Tuning a minibinder against a DUF2442 protein

The target is a DUF2442 domain-containing protein from Pseudomonadota, or possibly one domain of it. The site of interest combines helices, loops and a strand, and mixes hydrophobic side chains with acidic ones.

The target sequence is: MNKPPLIRAVKAQPPLTLVITWSTGETLPVDVSRLVRRYKLYGPLRDPAHFRKAKADAWGHAVQWPGDVDMGADPLYEMAREQAGEWGPERFAAWMARHDLSLNTAAEALGLSRRTMAHYRTGSRPIPHVVALACEALSARWAAKAA

The starting minibinder, 69 residues long, is: MIEKLTKEEVLKLAEEFFSMMSRGLRSFLKYIKIVKGVDIKLPEELRNKYFSSPEEAAEEVIKLIEEQK

Predicted complex (target, then binder):
Amino acid sequence: MNKPPLIRAVKAQPPLTLVITWSTGETLPVDVSRLVRRYKLYGPLRDPAHFRKAKADAWGHAVQWPGDVDMGADPLYEMAREQAGEWGPERFAAWMARHDLSLNTAAEALGLSRRTMAHYRTGSRPIPHVVALACEALSARWAAKAA
Amino acid sequence: MIEKLTKEEVLKLAEEFFSMMSRGLRSFLKYIKIVKGVDIKLPEELRNKYFSSPEEAAEEVIKLIEEQK
């Protein structure tokens, strides 16, 4: 089980973007408009003056606003990494399905082992950035050939 | 009021909660109050309780509900 990332600092950048410095050392923007649209609880955050009142809680587990509204560090980090273009096991599996790939044919396409593909698909090993770029490049190459 | 929450409802709330909020007990009880209007007391010894799964969160809250009936 991975240690949860903690929030060391947050700065609101209206509309609906938080710039968060994490315990990992990363500073990443995260657009939270999807949460605000999905959950009524977050409706007041559409007001930029209110949104600017974002603060990290004392333990680094959440970004908080007046009125007992917060967003958790875990979903915020997941969103920040996704928006930065990082690949998790779900995205890898979707990429395989999109291109009708087996573990064997994905391995052949990437020049890696089948065992490594299985780890990426289950999430038991993180997908390196270079592999994510290779997957995107293969998708683009295959789309160009089909055109 | 506390009696209105079934085990199935608590688990569903935990799944929603895991998508939005800090995965701690304080946040979960706040979410339940907002969505269902049910006040569940937060024991001082559990104020920093953190959950790794919705099932763990649901189990803890079900225990508190039974203790506070």

At the start, M20 in the binder's first helix rests against target Y39 and Y42, and its backbone hydrogen bonds to Y42 and G72. In the following loop, binder S22 touches target H61, while binder R23 meets target D74 and forms a salt bridge with E78. K30, in the binder's second helix, lies against target D68 and pairs with D70, and binder Y50 hydrogen bonds to target D74.

Every structure and outcome here comes from comparing computed models, and none is measured. Each candidate adds mutations to the working design, meaning the best binder so far, and is judged against it.

Do S22Q, R23S and S52E together impair binding? Yes, predicted binding is impaired. Binder S22 and R23 supplied the contacts with target H61, D74 and E78, whereas S52, in another loop, had no steady partner. The candidate cannot be placed reliably on the target. Losing the arginine's charge or enlarging residue 22 may be responsible.

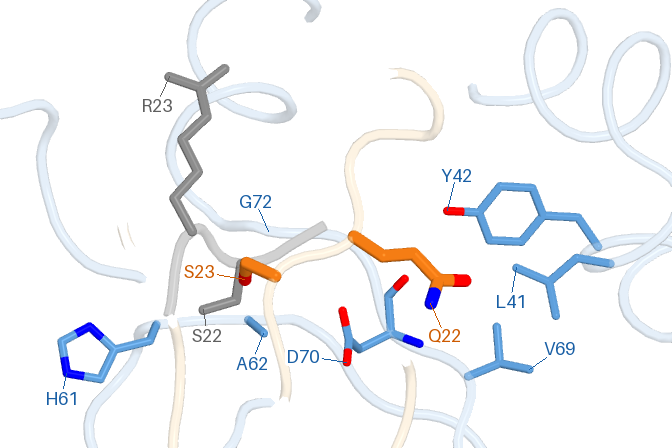
Binder R23S and S22Q are shown with target H61, D70 and G72, with old side chains gray, new ones orange and target residues blue. Throughout, dashed lines are the polar contacts of just the one model drawn; the discussion ignores those that don't recur across predictions.

Does the candidate with M20I and I34V hold onto the target as well as before? Yes, and it is predicted to hold on better. Binder I20 keeps the methionine's contacts, and V34 in the second helix settles against target K40 and L41, where isoleucine only grazed L41. The binder's loop also changes partners: M21 gains contact with target D70, S22 leaves H61 to hydrogen bond with D70, and R23 loses its packing against D74 and its bridge to E78. The new side chains may seat the helices more snugly. Both mutations enter the working design.

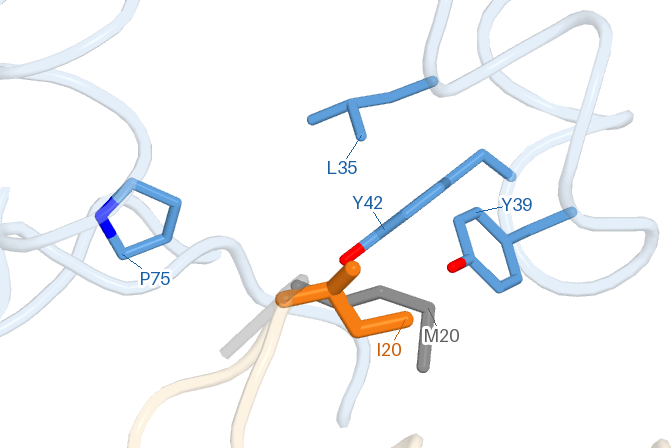
Binder M20I is shown with target L35, Y39, Y42 and P75.

Would a candidate with S19F, S22Q and Y31W bind better or worse than the working design? Far worse, by prediction, and with no dependable binding position. Binder S19 only brushed target Y39 and P75, and binder Y31 brushed target L41, but S22 held target D70 through both backbone and side chain. All three replacements are larger, so crowding is plausible.

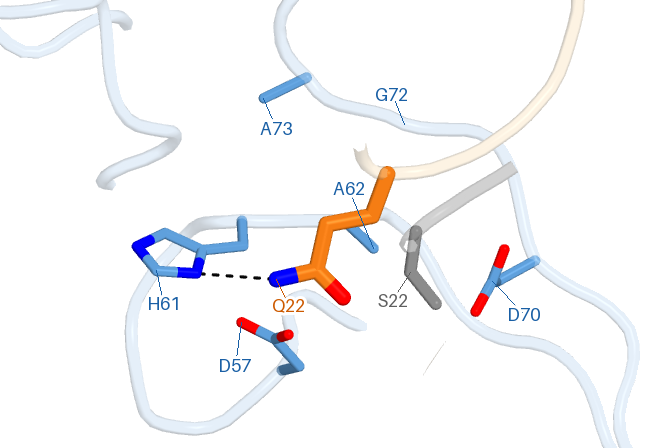
Binder S22Q is shown with target D57, H61, D70 and G72.

Do M21R and K30V affect how the binder binds? They seem to: modelled binding weakens greatly. Binder M21 lay against target L41 and D70, and binder K30 against target L41 and D68. The new contacts are uncertain. Arginine may fit the loop poorly despite the nearby acid, and valine lacks lysine's reach and charge.

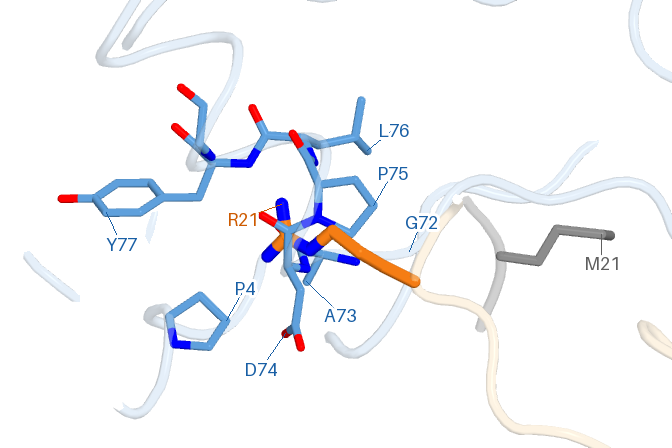
Binder M21R, laid onto the working design's pose, is shown with target D74, P75 and E78.

Does a candidate with M21Y, K30Q and Y31L bind more tightly than the working design? No, binding is expected to be much weaker. All three original residues touched target L41, Y31 only lightly, and the candidate finds no convincing placement. A rigid ring at binder position 21 or the loss of charge beside target D68 could contribute.

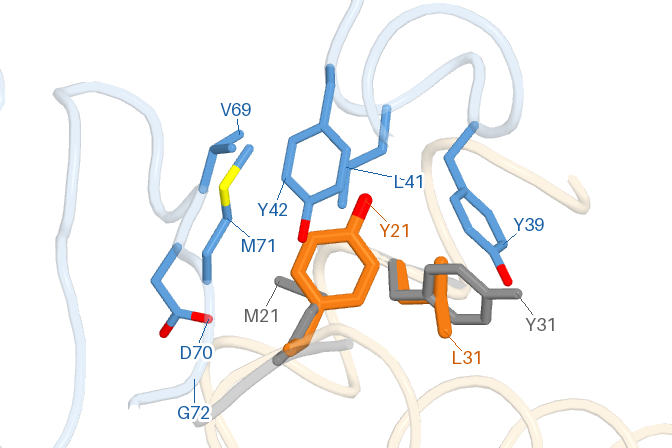
Binder M21Y and Y31L, overlaid on the working design's pose, are shown with target L41, Y42 and D70.

Does S27D impair binding? Yes, predicted binding is severely impaired. S27, in the binder's second helix, sat just within reach of target D68 and D70. No reliable complex emerges, but an aspartate here would bring negative charge up to those acids, making repulsion a likely cause.

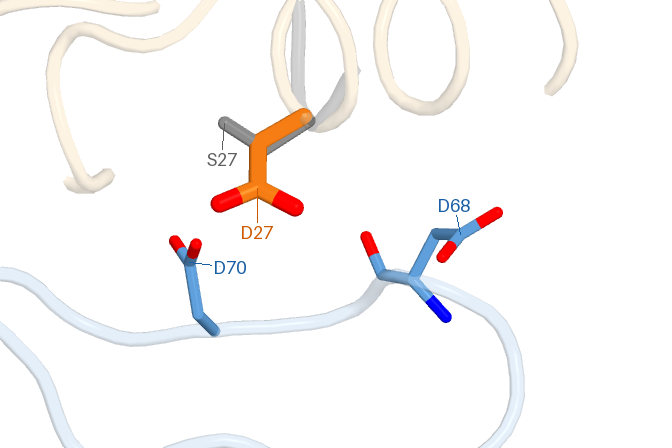
Binder S27D, laid onto the working design's pose, is shown with target D68 and D70.

With S22E and R23Y, does the binder still hold on as well? No, it holds on far less well in the model, and its position becomes uncertain. Binder S22 hydrogen bonded to target D70, and binder R23 formed a salt bridge with target D74. Replacing a hydroxyl with an acid while removing a positive charge probably suits this acidic surface badly.

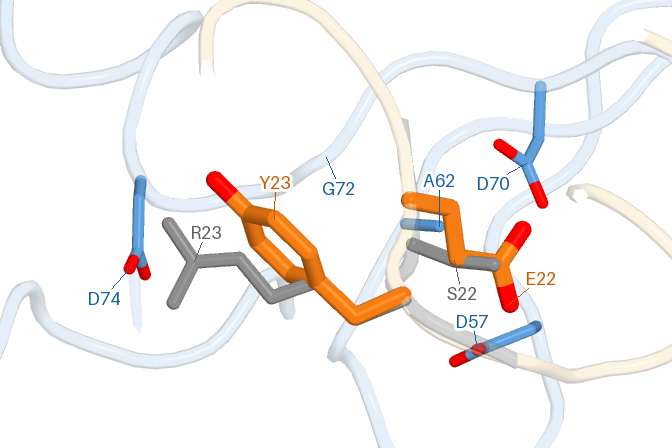
Binder S22E and R23Y, overlaid on the working design's pose, are shown with target D57, D70 and D74.

Would S27K with Y31N bind better or worse? Much worse, the prediction says. Binder S27 lightly touched target D68 and D70, as binder Y31 did target L41, and no trustworthy pose shows what replaces these contacts. Lysine complements the acids in charge but may be too long, or the loss of the ring at position 31 may account for the drop.

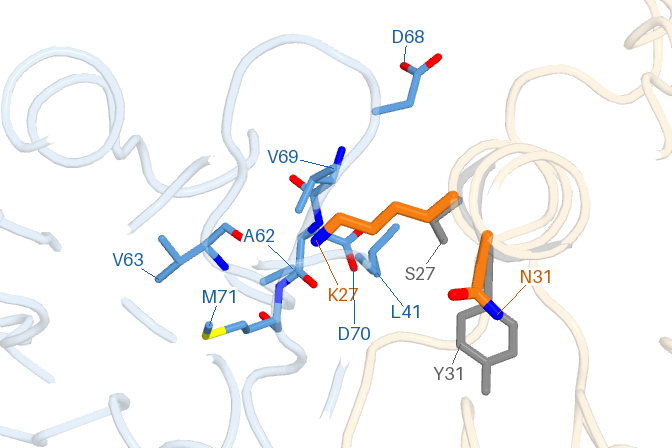
Binder S27K and Y31N, laid onto the working design's pose, are shown with target L41, D68 and D70.

Do I20R, V34F and Y50L change binding? They appear to: computed binding weakens. Binder R20 still touches target Y39, but gives up isoleucine's contacts with Y42 and G72 and sits near the like charge of target R38. Binder F34 keeps target K40 and L41, and L50 meets target H61 where tyrosine grazed D57. Binder M21 moves from target D70 to Y39 and Y42, and S22 loses its backbone bond to D70. A charge in the hydrophobic patch is a likely culprit, though it is not tested alone.

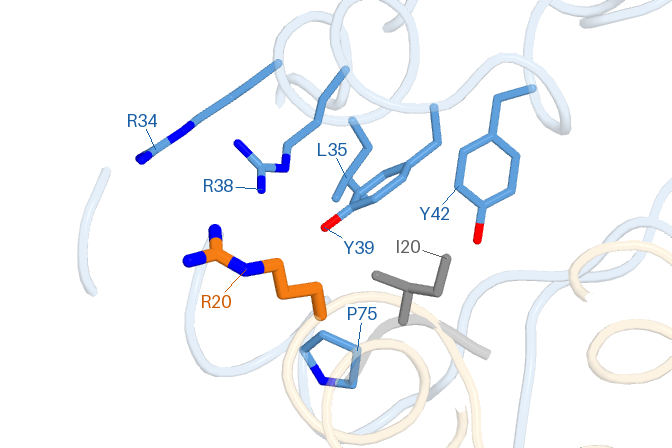
Binder I20R is shown with target L35, R38, Y39 and Y42.

Does the V34W candidate bind more tightly? No, its predicted binding is weaker. Binder V34 fitted against target K40 and L41, and with tryptophan the complex is no longer well defined. The large ring system is probably more than this spot can comfortably take.

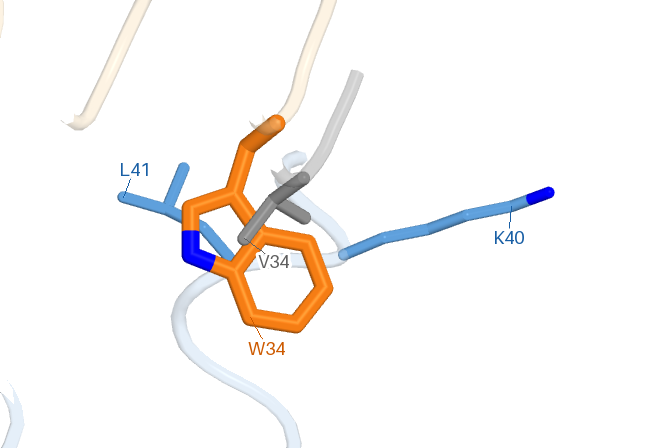
Binder V34W is shown with target K40 and L41.

Do I20V, R26T and Y50L impair binding? Yes, modelled binding falls sharply, leaving no clear placement. Valine offers less surface than binder I20 did to target Y39 and Y42, and threonine cannot reproduce the salt bridge from R26, in the binder's second helix, to target D68. Either loss could matter, while binder Y50 had only skimmed target D57.

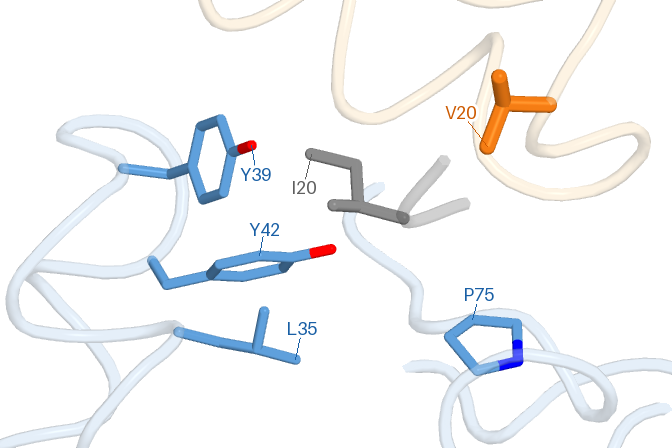
Binder I20V, overlaid on the working design's pose, is shown with target L35, Y39, Y42 and P75.

Does the Y31F candidate hold on as well as before? Yes, about as well, by prediction. Binder F31 brushes target Y39 and L41 where tyrosine brushed L41, and binder I20 loses its backbone bond to target Y42. The hydroxyl at position 31 seems dispensable, but with no gain the working design keeps Y31.

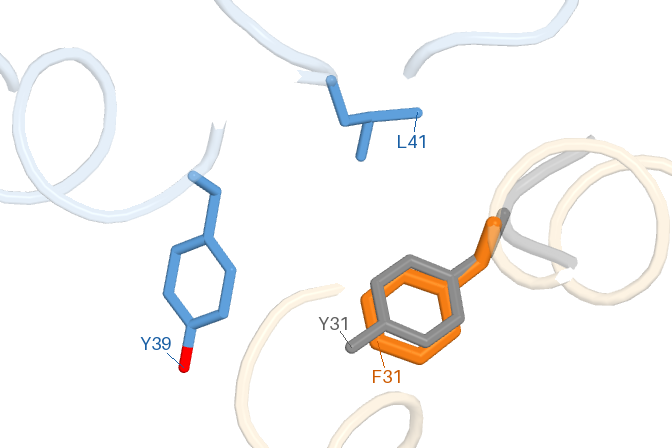
Binder Y31F is shown with target Y39 and L41.

Would I20M bind better or worse than the working design? It is predicted to bind worse. The restored methionine still meets target Y39, Y42 and G72, but lacks the backbone bond to Y42. Binder V34 also loses target K40, although binder R23 gains packing against target D74. This isolates a benefit of isoleucine, whose stiffer, branched shape may position the helix better.

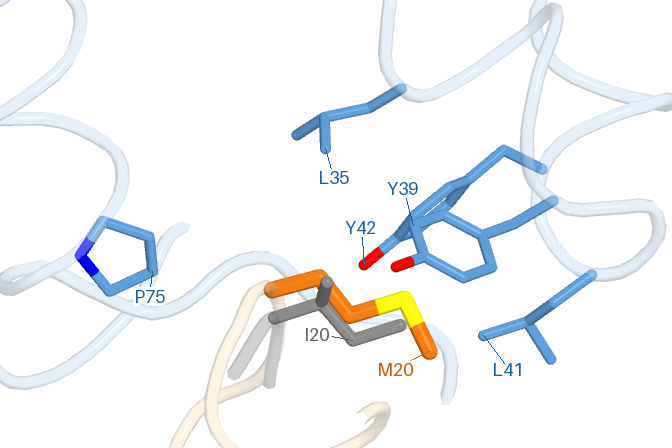
Binder I20M is shown with target Y39, L41 and Y42.

Does M21A affect binding? It seems to: predicted binding improves greatly. Binder M21 touched target L41 and D70, and alanine keeps only D70. Binder Y31 now rests against target L41, while K30 leaves that leucine and R23 loses its salt bridge to target D74. The contacts alone do not explain so large a gain, but a small side chain may let the loop sit with less strain. A21 joins the working design.

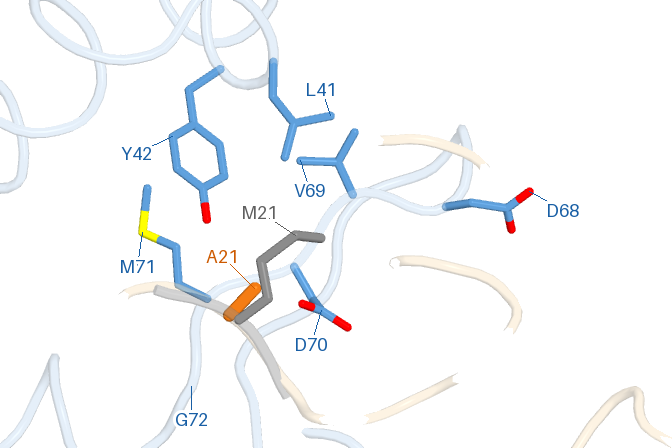
Binder M21A is shown with target L41, Y42, D70 and G72.

Does the Y31N candidate bind more tightly than this working design? No, computed binding is far weaker. Binder N31 hardly reaches target L41, which the tyrosine lay against. Binder E16 and S22 lose hydrogen bonds to target Y39 and D70 respectively, and binder K30 loses target V69. New contacts from binder R23 to target D74 and binder Y50 to target H61 evidently do not compensate. In this setting, firm contact with L41 may steady the wider interface.

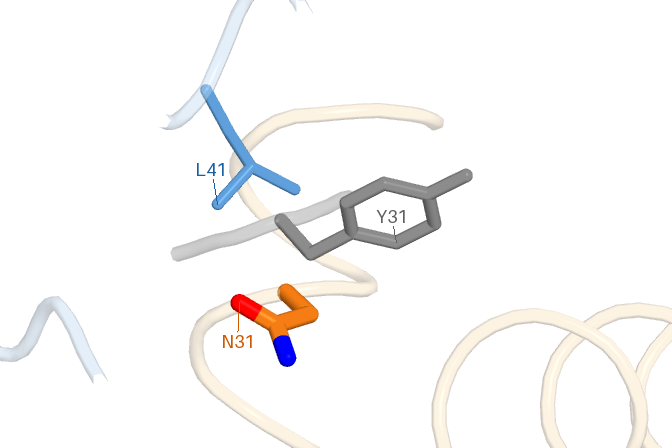
Binder Y31N is shown with target L41.

Do S22H and V34R impair binding? Yes, the expected loss is large, and the binder has no dependable position. Histidine may be too bulky to copy the hydrogen bonds from binder S22 to target D70, and arginine puts a positive charge where binder V34 met target K40 and L41.

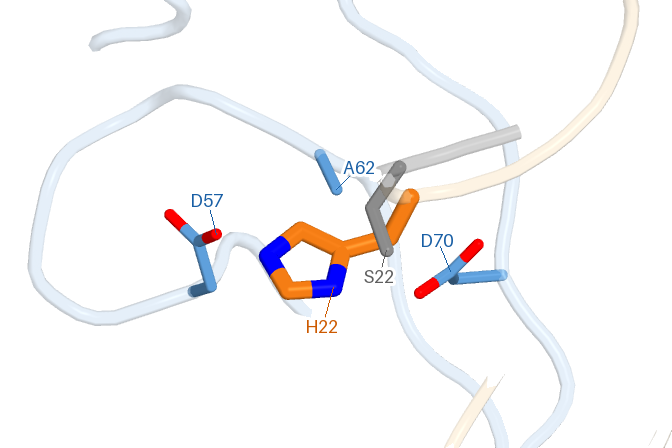
Binder S22H, laid onto the working design's pose, is shown with target D57, A62 and D70.

With S19E, A21G and L25F, does the binder hold on as well as before? No, it is predicted to hold on less well, and it shifts on the target. Binder G21 gives up alanine's contact with target D70 and takes over the backbone bond to G72 from binder I20. Binder S22 and R23 make new backbone bonds to target Y42 and D70, while binder E16 loses target Y39. Binder position 19 remains marginal, and position 25 still has no steady partner. Glycine's flexibility may permit the slip, though its effect is not isolated.

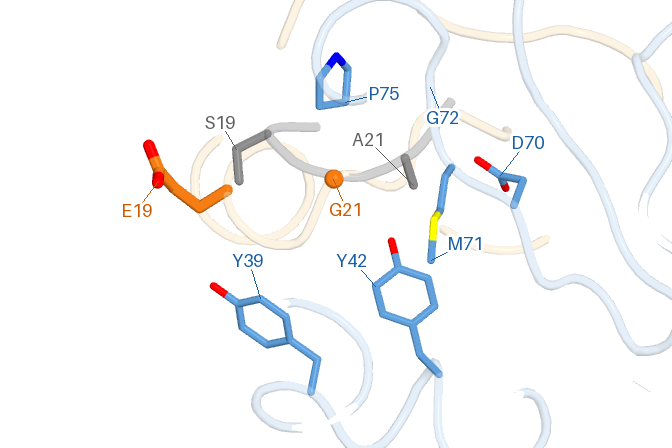
Binder A21G and S19E are shown with target Y39, Y42, D70 and G72.

Would a candidate with F17H, Y31N and Y50R bind better or worse? Better, according to the model. In the binder's first helix, H17 grazes target L41 where phenylalanine grazed D70. Binder R50 lies against target H61, whereas tyrosine only skimmed D57 and Q64. Binder N31 this time keeps full contact with target L41, although E16 loses its hydrogen bond to target Y39. Since Y31N alone was harmful, one or both of its companions presumably make up for it. All three mutations are carried forward.

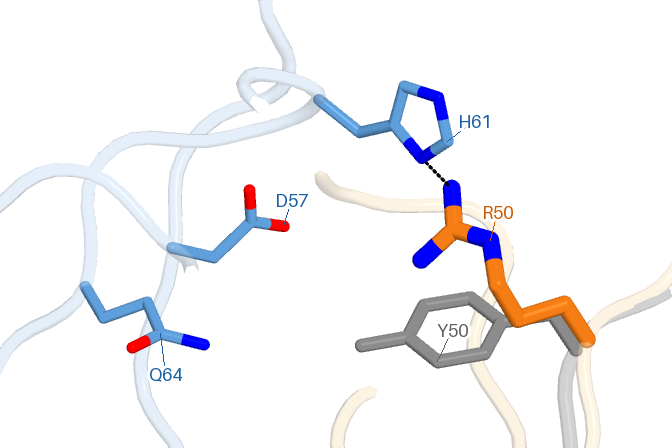
Binder Y50R is shown with target D57, H61 and Q64.

That candidate is the best design overall. It carries F17H, M20I, M21A, Y31N, I34V and Y50R, has a confidently modelled interface, and is predicted to bind far better than the start.

Its sequence is: MIEKLTKEEVLKLAEEHFSIASRGLRSFLKNIKVVKGVDIKLPEELRNKRFSSPEEAAEEVIKLIEEQK

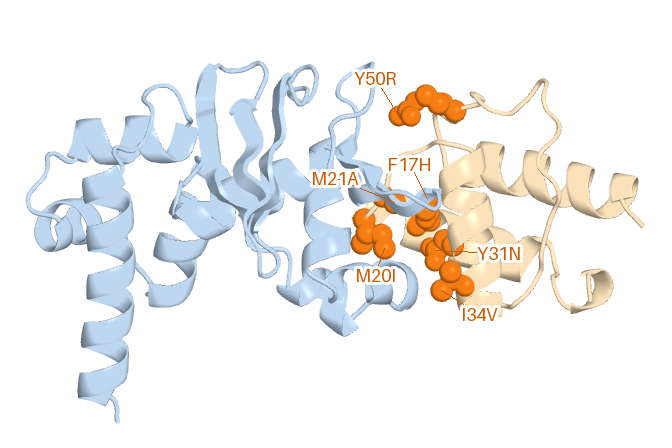
The whole final complex is shown with the target pale blue, the binder pale orange and the side chains that differ from the start as orange spheres.

What does this target want from a binder? On its hydrophobic side, the predictions favor isoleucine at binder position 20, against target Y39 and Y42 with its backbone bonded to Y42 and G72, and a compact valine at 34 against target K40 and L41. In the binder's loop they favor small residues, with alanine at 21 and serine at 22 engaging target D70, although serine was only ever replaced alongside other mutations.

Along the target's acidic strand, the favored design uses binder S27 to hydrogen bond with D70, R26 to pair with D68, and K30 to lie across D68 and V69. Binder position 31 seems to need to reach target L41, either with an aromatic ring or with asparagine in the company of H17 and R50, the latter resting on target H61. The predictions argue against an acid at binder position 27 and tryptophan at 34. Less directly, from combined mutations, they also discourage a charge at 20, bulk at 21 or 22, glycine at 21, and removing the positive side chains at 26 and 30.